The target is a TOBE domain-containing protein from Bradyrhizobium shewense, and the sequence used here may be a single domain of it. The site consists of several beta strands with their neighbouring loops and helices.

Target sequence: MVFQPPVLLMDEPLGALDKKLREELQIEIKTLHASLGVTIIYVTHDQEEALTMSDRIAVMDKGRIQQLGSPVSLYHKPISSFVADFIGKMNFLNGVVTGLGDRRIDIAVSGQTLNVAQSQIGGHEDITVGRSVRIAARPESLSPTEESERAIACEIETSIFLGAHRTLIVRTEDGTQLQVQIPSSHLESGVPPRGRTFVRLDPTTVRVFAGEV

Starting design, a 64-residue minibinder: SDRYFLNIMENKKSKISTFSIKLKDKEYQKNFIESMEELGKELDVEATFETDGLTVKVTLKKKD

This is the structural model for those sequences.
Amino acid sequence: MVFQPPVLLMDEPLGALDKKLREELQIEIKTLHASLGVTIIYVTHDQEEALTMSDRIAVMDKGRIQQLGSPVSLYHKPISSFVADFIGKMNFLNGVVTGLGDRRIDIAVSGQTLNVAQSQIGGHEDITVGRSVRIAARPESLSPTEESERAIACEIETSIFLGAHRTLIVRTEDGTQLQVQIPSSHLESGVPPRGRTFVRLDPTTVRVFAGEV
Amino acid sequence: SDRYFLNIMENKKSKISTFSIKLKDKEYQKNFIESMEELGKELDVEATFETDGLTVKVTLKKKD
Repeated sequence: MVFQPPVLLMDEPLGALDKKLREELQIEIKTLHASLGVTIIYVTHDQEEALTMSDRIAVMDKGRIQQLGSPVSLYHKPISSFVADFIGKMNFLNGVVTGLGDRRIDIAVSGQTLNVAQSQIGGHEDITVGRSVRIAARPESLSPTEESERAIACEIETSIFLGAHRTLIVRTEDGTQLQVQIPSSHLESGVPPRGRTFVRLDPTTVRVFAGEV
Repeated sequence: SDRYFLNIMENKKSKISTFSIKLKDKEYQKNFIESMEELGKELDVEATFETDGLTVKVTLKKKD
């Protein structure tokens, strides 16, 4: 049996490369990992690289693990606002807890009531009625919608076409700026390039953290 | 910055993983060692350490 090295240590191997070469190298690293049967552990400051290359990621701050998990888990279930803000694009809105049920909570946010599961609360923080909270929502979990009691009134400041999707930069009445990501399959949706619009949060995908923005 | 990702591409066949990192100061070194012990528990591996100044060599060995 040929002795295989136990680990390949790479320190930010992809960070200096142009996009095309980086993608090619990522494929080669994944192929090497599969063919050699070794565990690879490496450091990067590049979130895209971390999310695409890893089975698990440890988010590190000052030498300490802030969260350890799969890319999917870190992206969708960050345990703190620090991790939520560190990975990907994230919108934060201020809210106040207005009701507590057995498995759900009600949050007043931007003039609307958001009902979320207790499992959507980050960490192990105590949440009580009257507590200030931050609601974290990914740009792809916001959508333009008709005016309703579950919609946030916004003004469109910018609309950027990026091919596979369009990004709207909007501002709520209280001055909060949000990014909204719309799939290009909705190019004929009738969403205006500017002016007033209404935005709906997906109550099933938000994360809630104690504290204020 | 002191913020980064440890990317872990696992293979259940690997029995020993070794890497080195140079830390900013002794406090970060202490924190890092404690974090690697925690990581070892999560990966079900034994973590051992060799230090040389601010550099830590981490060896992760499968228990079984």

All structures and binding outcomes here are computed predictions, not measurements. Each variant is made from the best design so far, called the parent, and compared with it.

Variant 1. In the binder's first strand, F5 sits among target residues including A50, I57, V59, F86 and I87. Is predicted binding up, down or flat after F5K?

Result: Far down, with no reliable placement of the binder on the target. The likely cause is the cost of burying a charged lysine in a largely hydrophobic pocket.

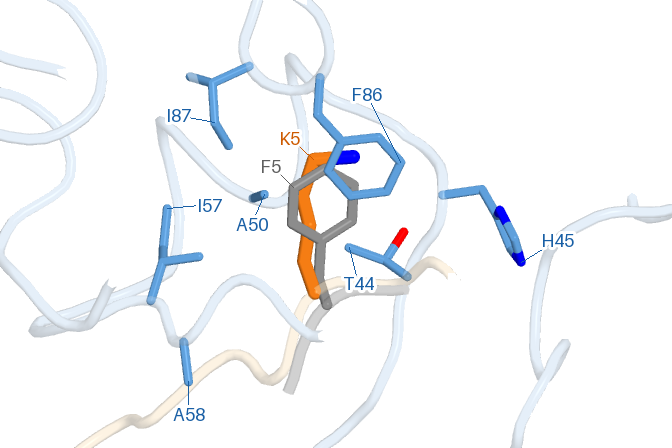
F5K, with the old side chain gray, the new one orange and target residues blue, including A50, I57, F86 and I87. In every panel, a dashed line is a polar contact in that particular model; the text counts only contacts that most of the models share.

Variant 2. Further along that strand, M9 rests against target I29, K30, H33, I40 and M53. Is the design a worse binder than its parent after M9E?

Result: Yes, it is predicted to bind far worse, and no trustworthy bound arrangement emerges. Glutamate probably cannot make up for the water it must shed to enter this partly nonpolar niche.

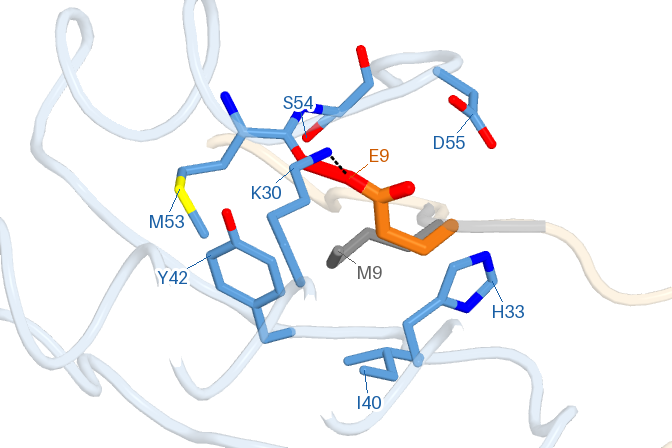
M9E beside target K30, H33, I40 and M53.

Variant 3. Binder Y4 lies against target V43, H45 and M60. What consequence does Y4F have for binding?

Result: Predicted binding becomes stronger, and Y4F is carried forward. Phenylalanine keeps the same neighbours and the backbone hydrogen bond to target M60. Elsewhere, binder F19 gains contact with target L8, while binder D2 stops leaning on target K62. The tyrosine hydroxyl has no hydrogen-bond partner on the target, so removing it may spare the cost of burying a polar group.

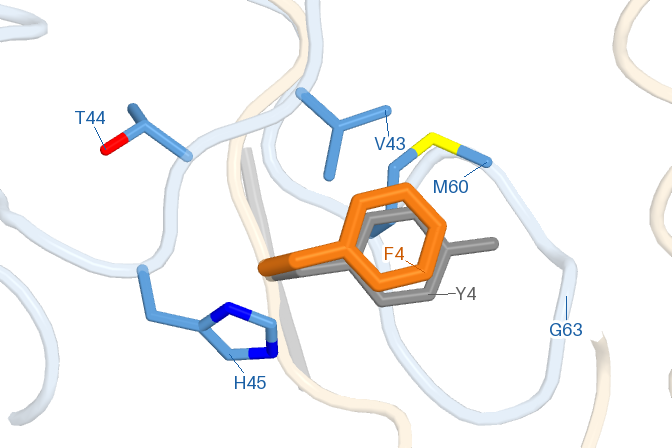
Y4F beside target V43, H45 and M60.

Variant 4. Binder F5 fills its pocket, touching target T44 through Q47 as well as the hydrophobic lining. Suppose F5T is swapped in: is that an upgrade for binding?

Result: No, a predicted downgrade. Threonine hydrogen-bonds to the backbone of target T44 and still touches I57, V59 and F86, but loses H45, D46, Q47, A50 and I87. It appears too small to fill the space.

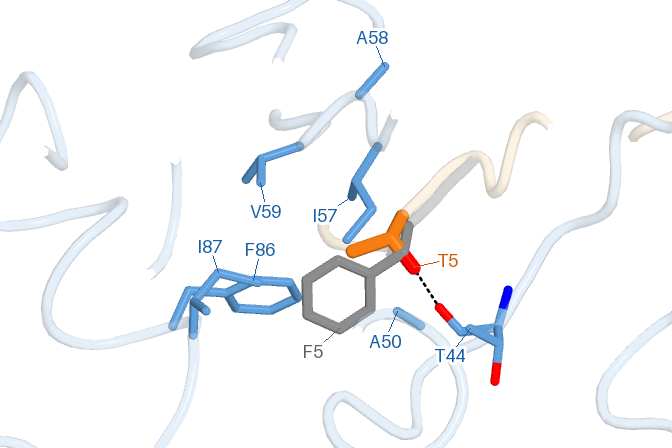
F5T among target T44, I57, V59 and F86.

Variant 5. Binder L6 nestles against target I41, A58 and M60. Does L6Q compromise binding relative to the parent?

Result: Yes, severely, according to the prediction, which leaves the binder's position uncertain. A polar amide presumably finds no partners among these nonpolar side chains.

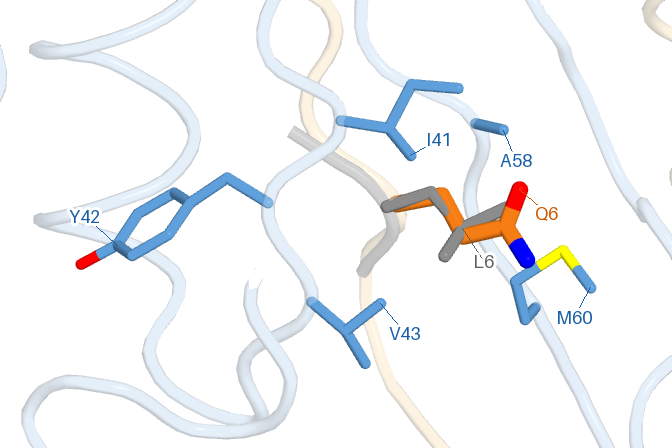
L6Q near target I41, A58 and M60.

Variant 6. The ring of binder F4 covers target V43, H45 and M60. Does F4E send binding up, down or leave it flat?

Result: Modelled binding is sharply down, and no convincing complex forms. Trading the ring for a carboxylate likely removes hydrophobic contact while forcing a charge against valine and methionine.

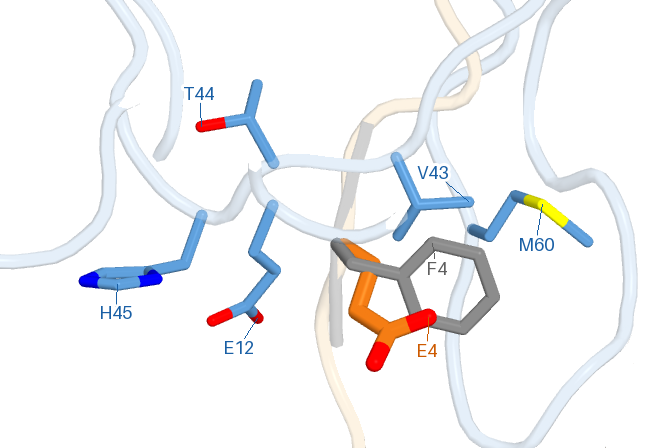
F4E with target E12, V43, H45 and M60.

Variant 7. Binder R3 forms a salt bridge with target D61 and lies along F82 and F86. Does R3L make a worse binder than the parent?

Result: Yes, it is expected to bind worse. Leucine touches all three residues, and its backbone hydrogen-bonds to target H45, but the salt bridge is gone. Arginine seems to fit because it offers both a nonpolar stem and a charged tip.

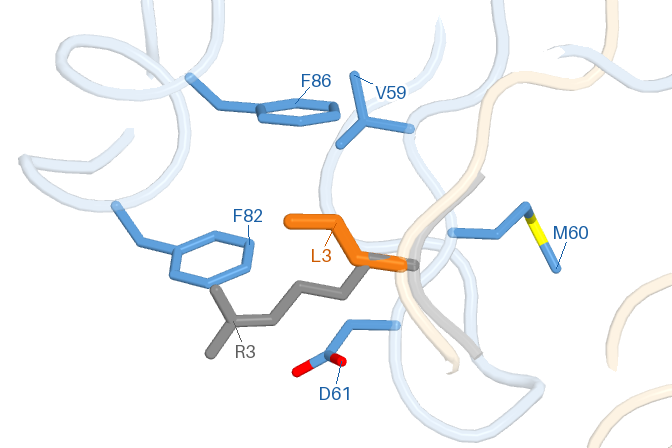
R3L beside target D61, F82 and F86.

Variant 8. Binder F4 meets the ring of target H45 as well as V43 and M60. What does F4M do to binding?

Result: Computed binding becomes much weaker. Methionine retains target V43 and M60 but loses H45, and the salt bridge from binder R3 to target D61 disappears. New contacts from binder N11 and Y28 do not compensate. This suggests that the position needs a flat ring, and that hydrophobicity alone is insufficient.

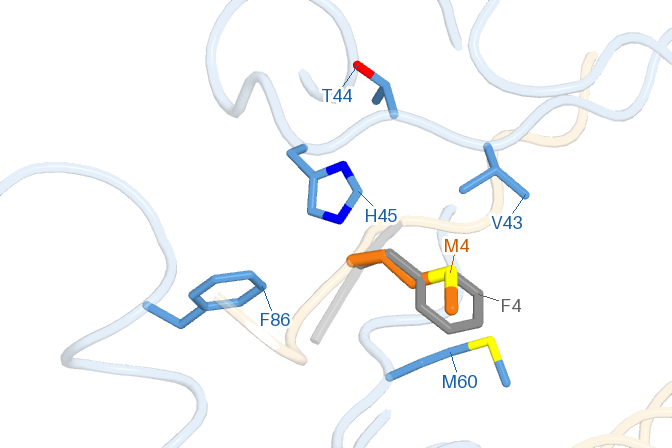
F4M with target V43, H45, M60 and F86.

Variant 9. In the loop after the first strand, binder N11 touches target G37 and V38, and its backbone hydrogen-bonds to T39. Would swapping in N11V be an upgrade?

Result: No, it is predicted to be a large downgrade. Valine preserves those contacts, but the backbones of binder M9 and E10 lose their hydrogen bonds to target H33. A beta-branched residue may disfavor a loop shape that asparagine adopts easily.

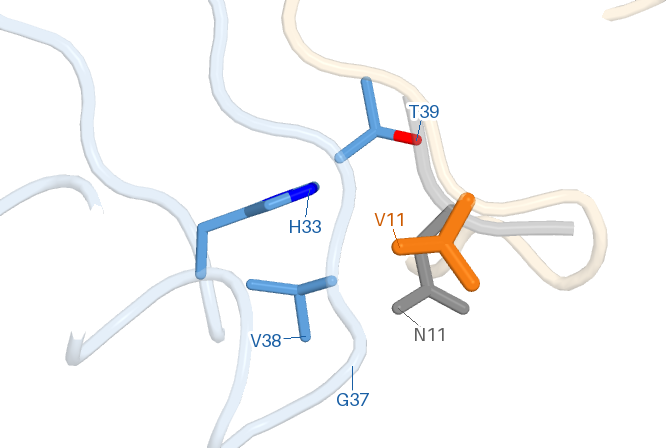
N11V near target H33, G37, V38 and T39.

Variant 10. On the binder's second strand, I21 touches target V43. Does I21F compromise binding?

Result: Yes, predicted binding suffers. Phenylalanine keeps target V43 and also reaches M10, so the contacts do not explain the decline.

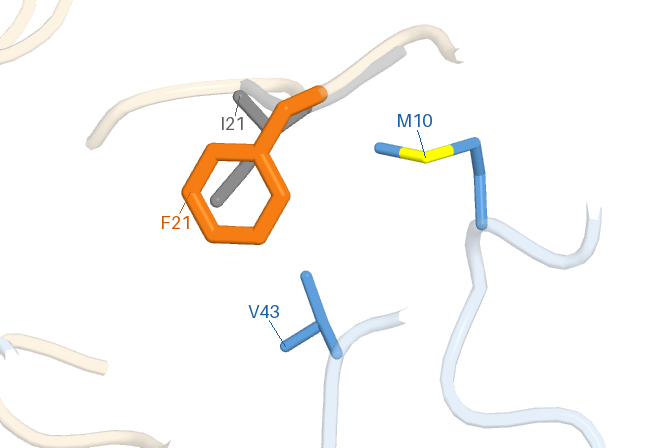
I21F beside target M10 and V43.

Variant 11. Just before the first strand, binder D2 shares a backbone hydrogen bond with target K62. Up, down or flat: where does binding go after D2P?

Result: Down, in the prediction. Proline keeps that bond and adds close contact with K62. The contacts offer no clear cause, though proline's rigidity might strain the entry into the strand.

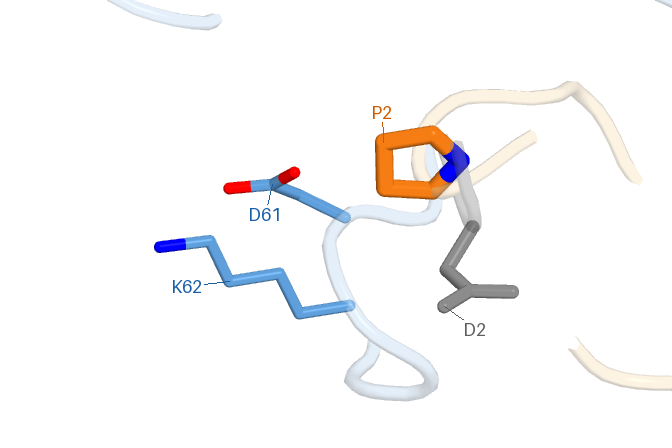
D2P beside target D61 and K62.

Variant 12. Binder N7 hydrogen-bonds to target Y42 through both backbone and side chain, and touches A50. Is the design a worse binder after N7H?

Result: Yes, it is modelled to bind worse. Histidine adds hydrogen bonds to target S54 and the A50 backbone and reaches T44 and E49, but binder I8 loses contact with target I41. The larger side chain may nudge the strand out of its best fit.

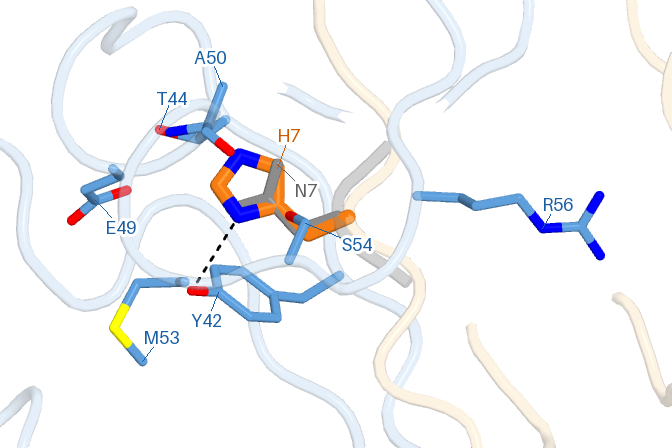
N7H among target Y42, T44, E49, A50 and S54.

Variant 13. Binder N7 tucks its small amide against target Y42 and A50. What is the consequence of N7F for binding?

Result: Predicted binding becomes weaker. The ring also reaches target T44, E49, M53 and S54, but gives up the side-chain hydrogen bond to Y42. Binder I8 again loses target I41, and binder M9 loses target I29. As with histidine, extra bulk seems to gain local contact at its neighbours' expense.

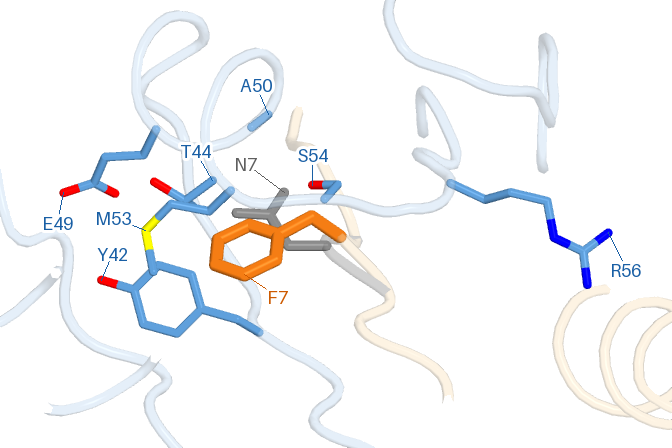
N7F among target Y42, E49, A50, M53 and S54.

Variant 14. On the binder's helix, E34 forms a salt bridge with target R64. Suppose E34K is introduced: is it an upgrade?

Result: No, the prediction is more of a wash, and the parent stays. Lysine makes no lasting contact with the target. The salt bridge probably contributes little, as is common for ion pairs exposed to water.

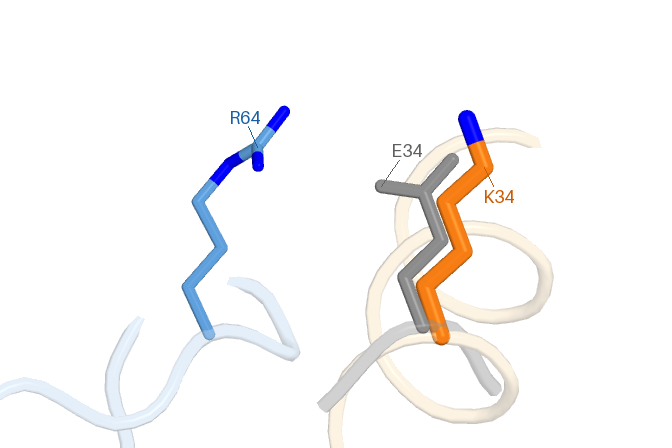
E34K beside target R64.

Variant 15. Also on the helix, binder F32 presses against target M60 and G63, with a backbone hydrogen bond to G63. Does F32L compromise binding relative to the parent?

Result: No, it is a predicted improvement, and F32L is kept. Leucine retains only the backbone bond. Elsewhere, binder N7 gains a hydrogen bond to target S54, and binder N11 now touches target H33 and bonds to its backbone. The smaller side chain may let the first strand and its loop settle more closely.

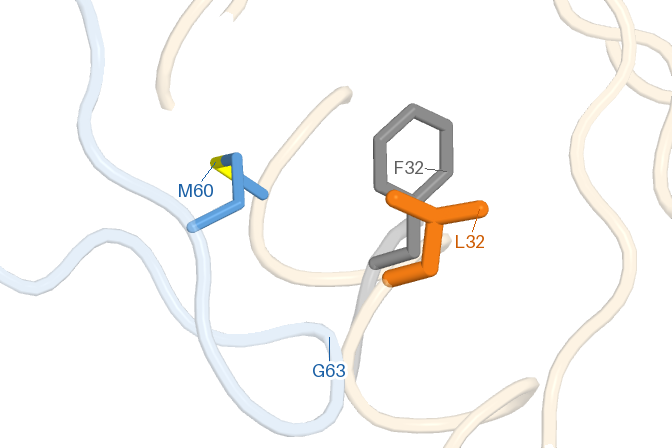
F32L beside target M60 and G63.

The best design overall carries Y4F and F32L. It is predicted to bind far better than the starting design, with a confidently modelled interface.

Final sequence: SDRFFLNIMENKKSKISTFSIKLKDKEYQKNLIESMEELGKELDVEATFETDGLTVKVTLKKKD

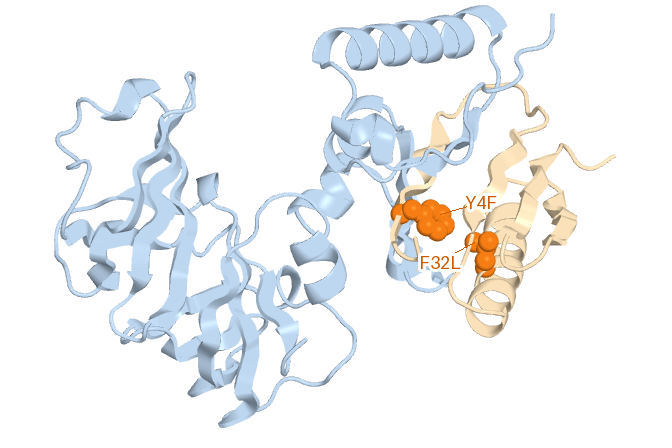
The whole final complex, with the target pale blue, the binder pale orange and the side chains from Y4F and F32L as orange spheres.

For this target, the predictions favor a binder whose first strand makes backbone hydrogen bonds to the target's strands on both sides and anchors itself with nonpolar side chains. On the binder, that means phenylalanine at position 4, a pocket-filling phenylalanine at 5, leucine at 6 and methionine at 9. Around these anchors, they favor arginine at 3 to pair with target D61, compact asparagines at 7 and 11, and leucine over phenylalanine at 32. Reversing the charge at 34 makes little computed difference.

The predictions argue against charge at binder positions 4, 5 and 9, a polar amide at 6, and loss of the ring at 4 or 5. They also disfavor proline at 2, valine at 11 and rings at 7 or 21, where added contacts come with weaker predicted binding.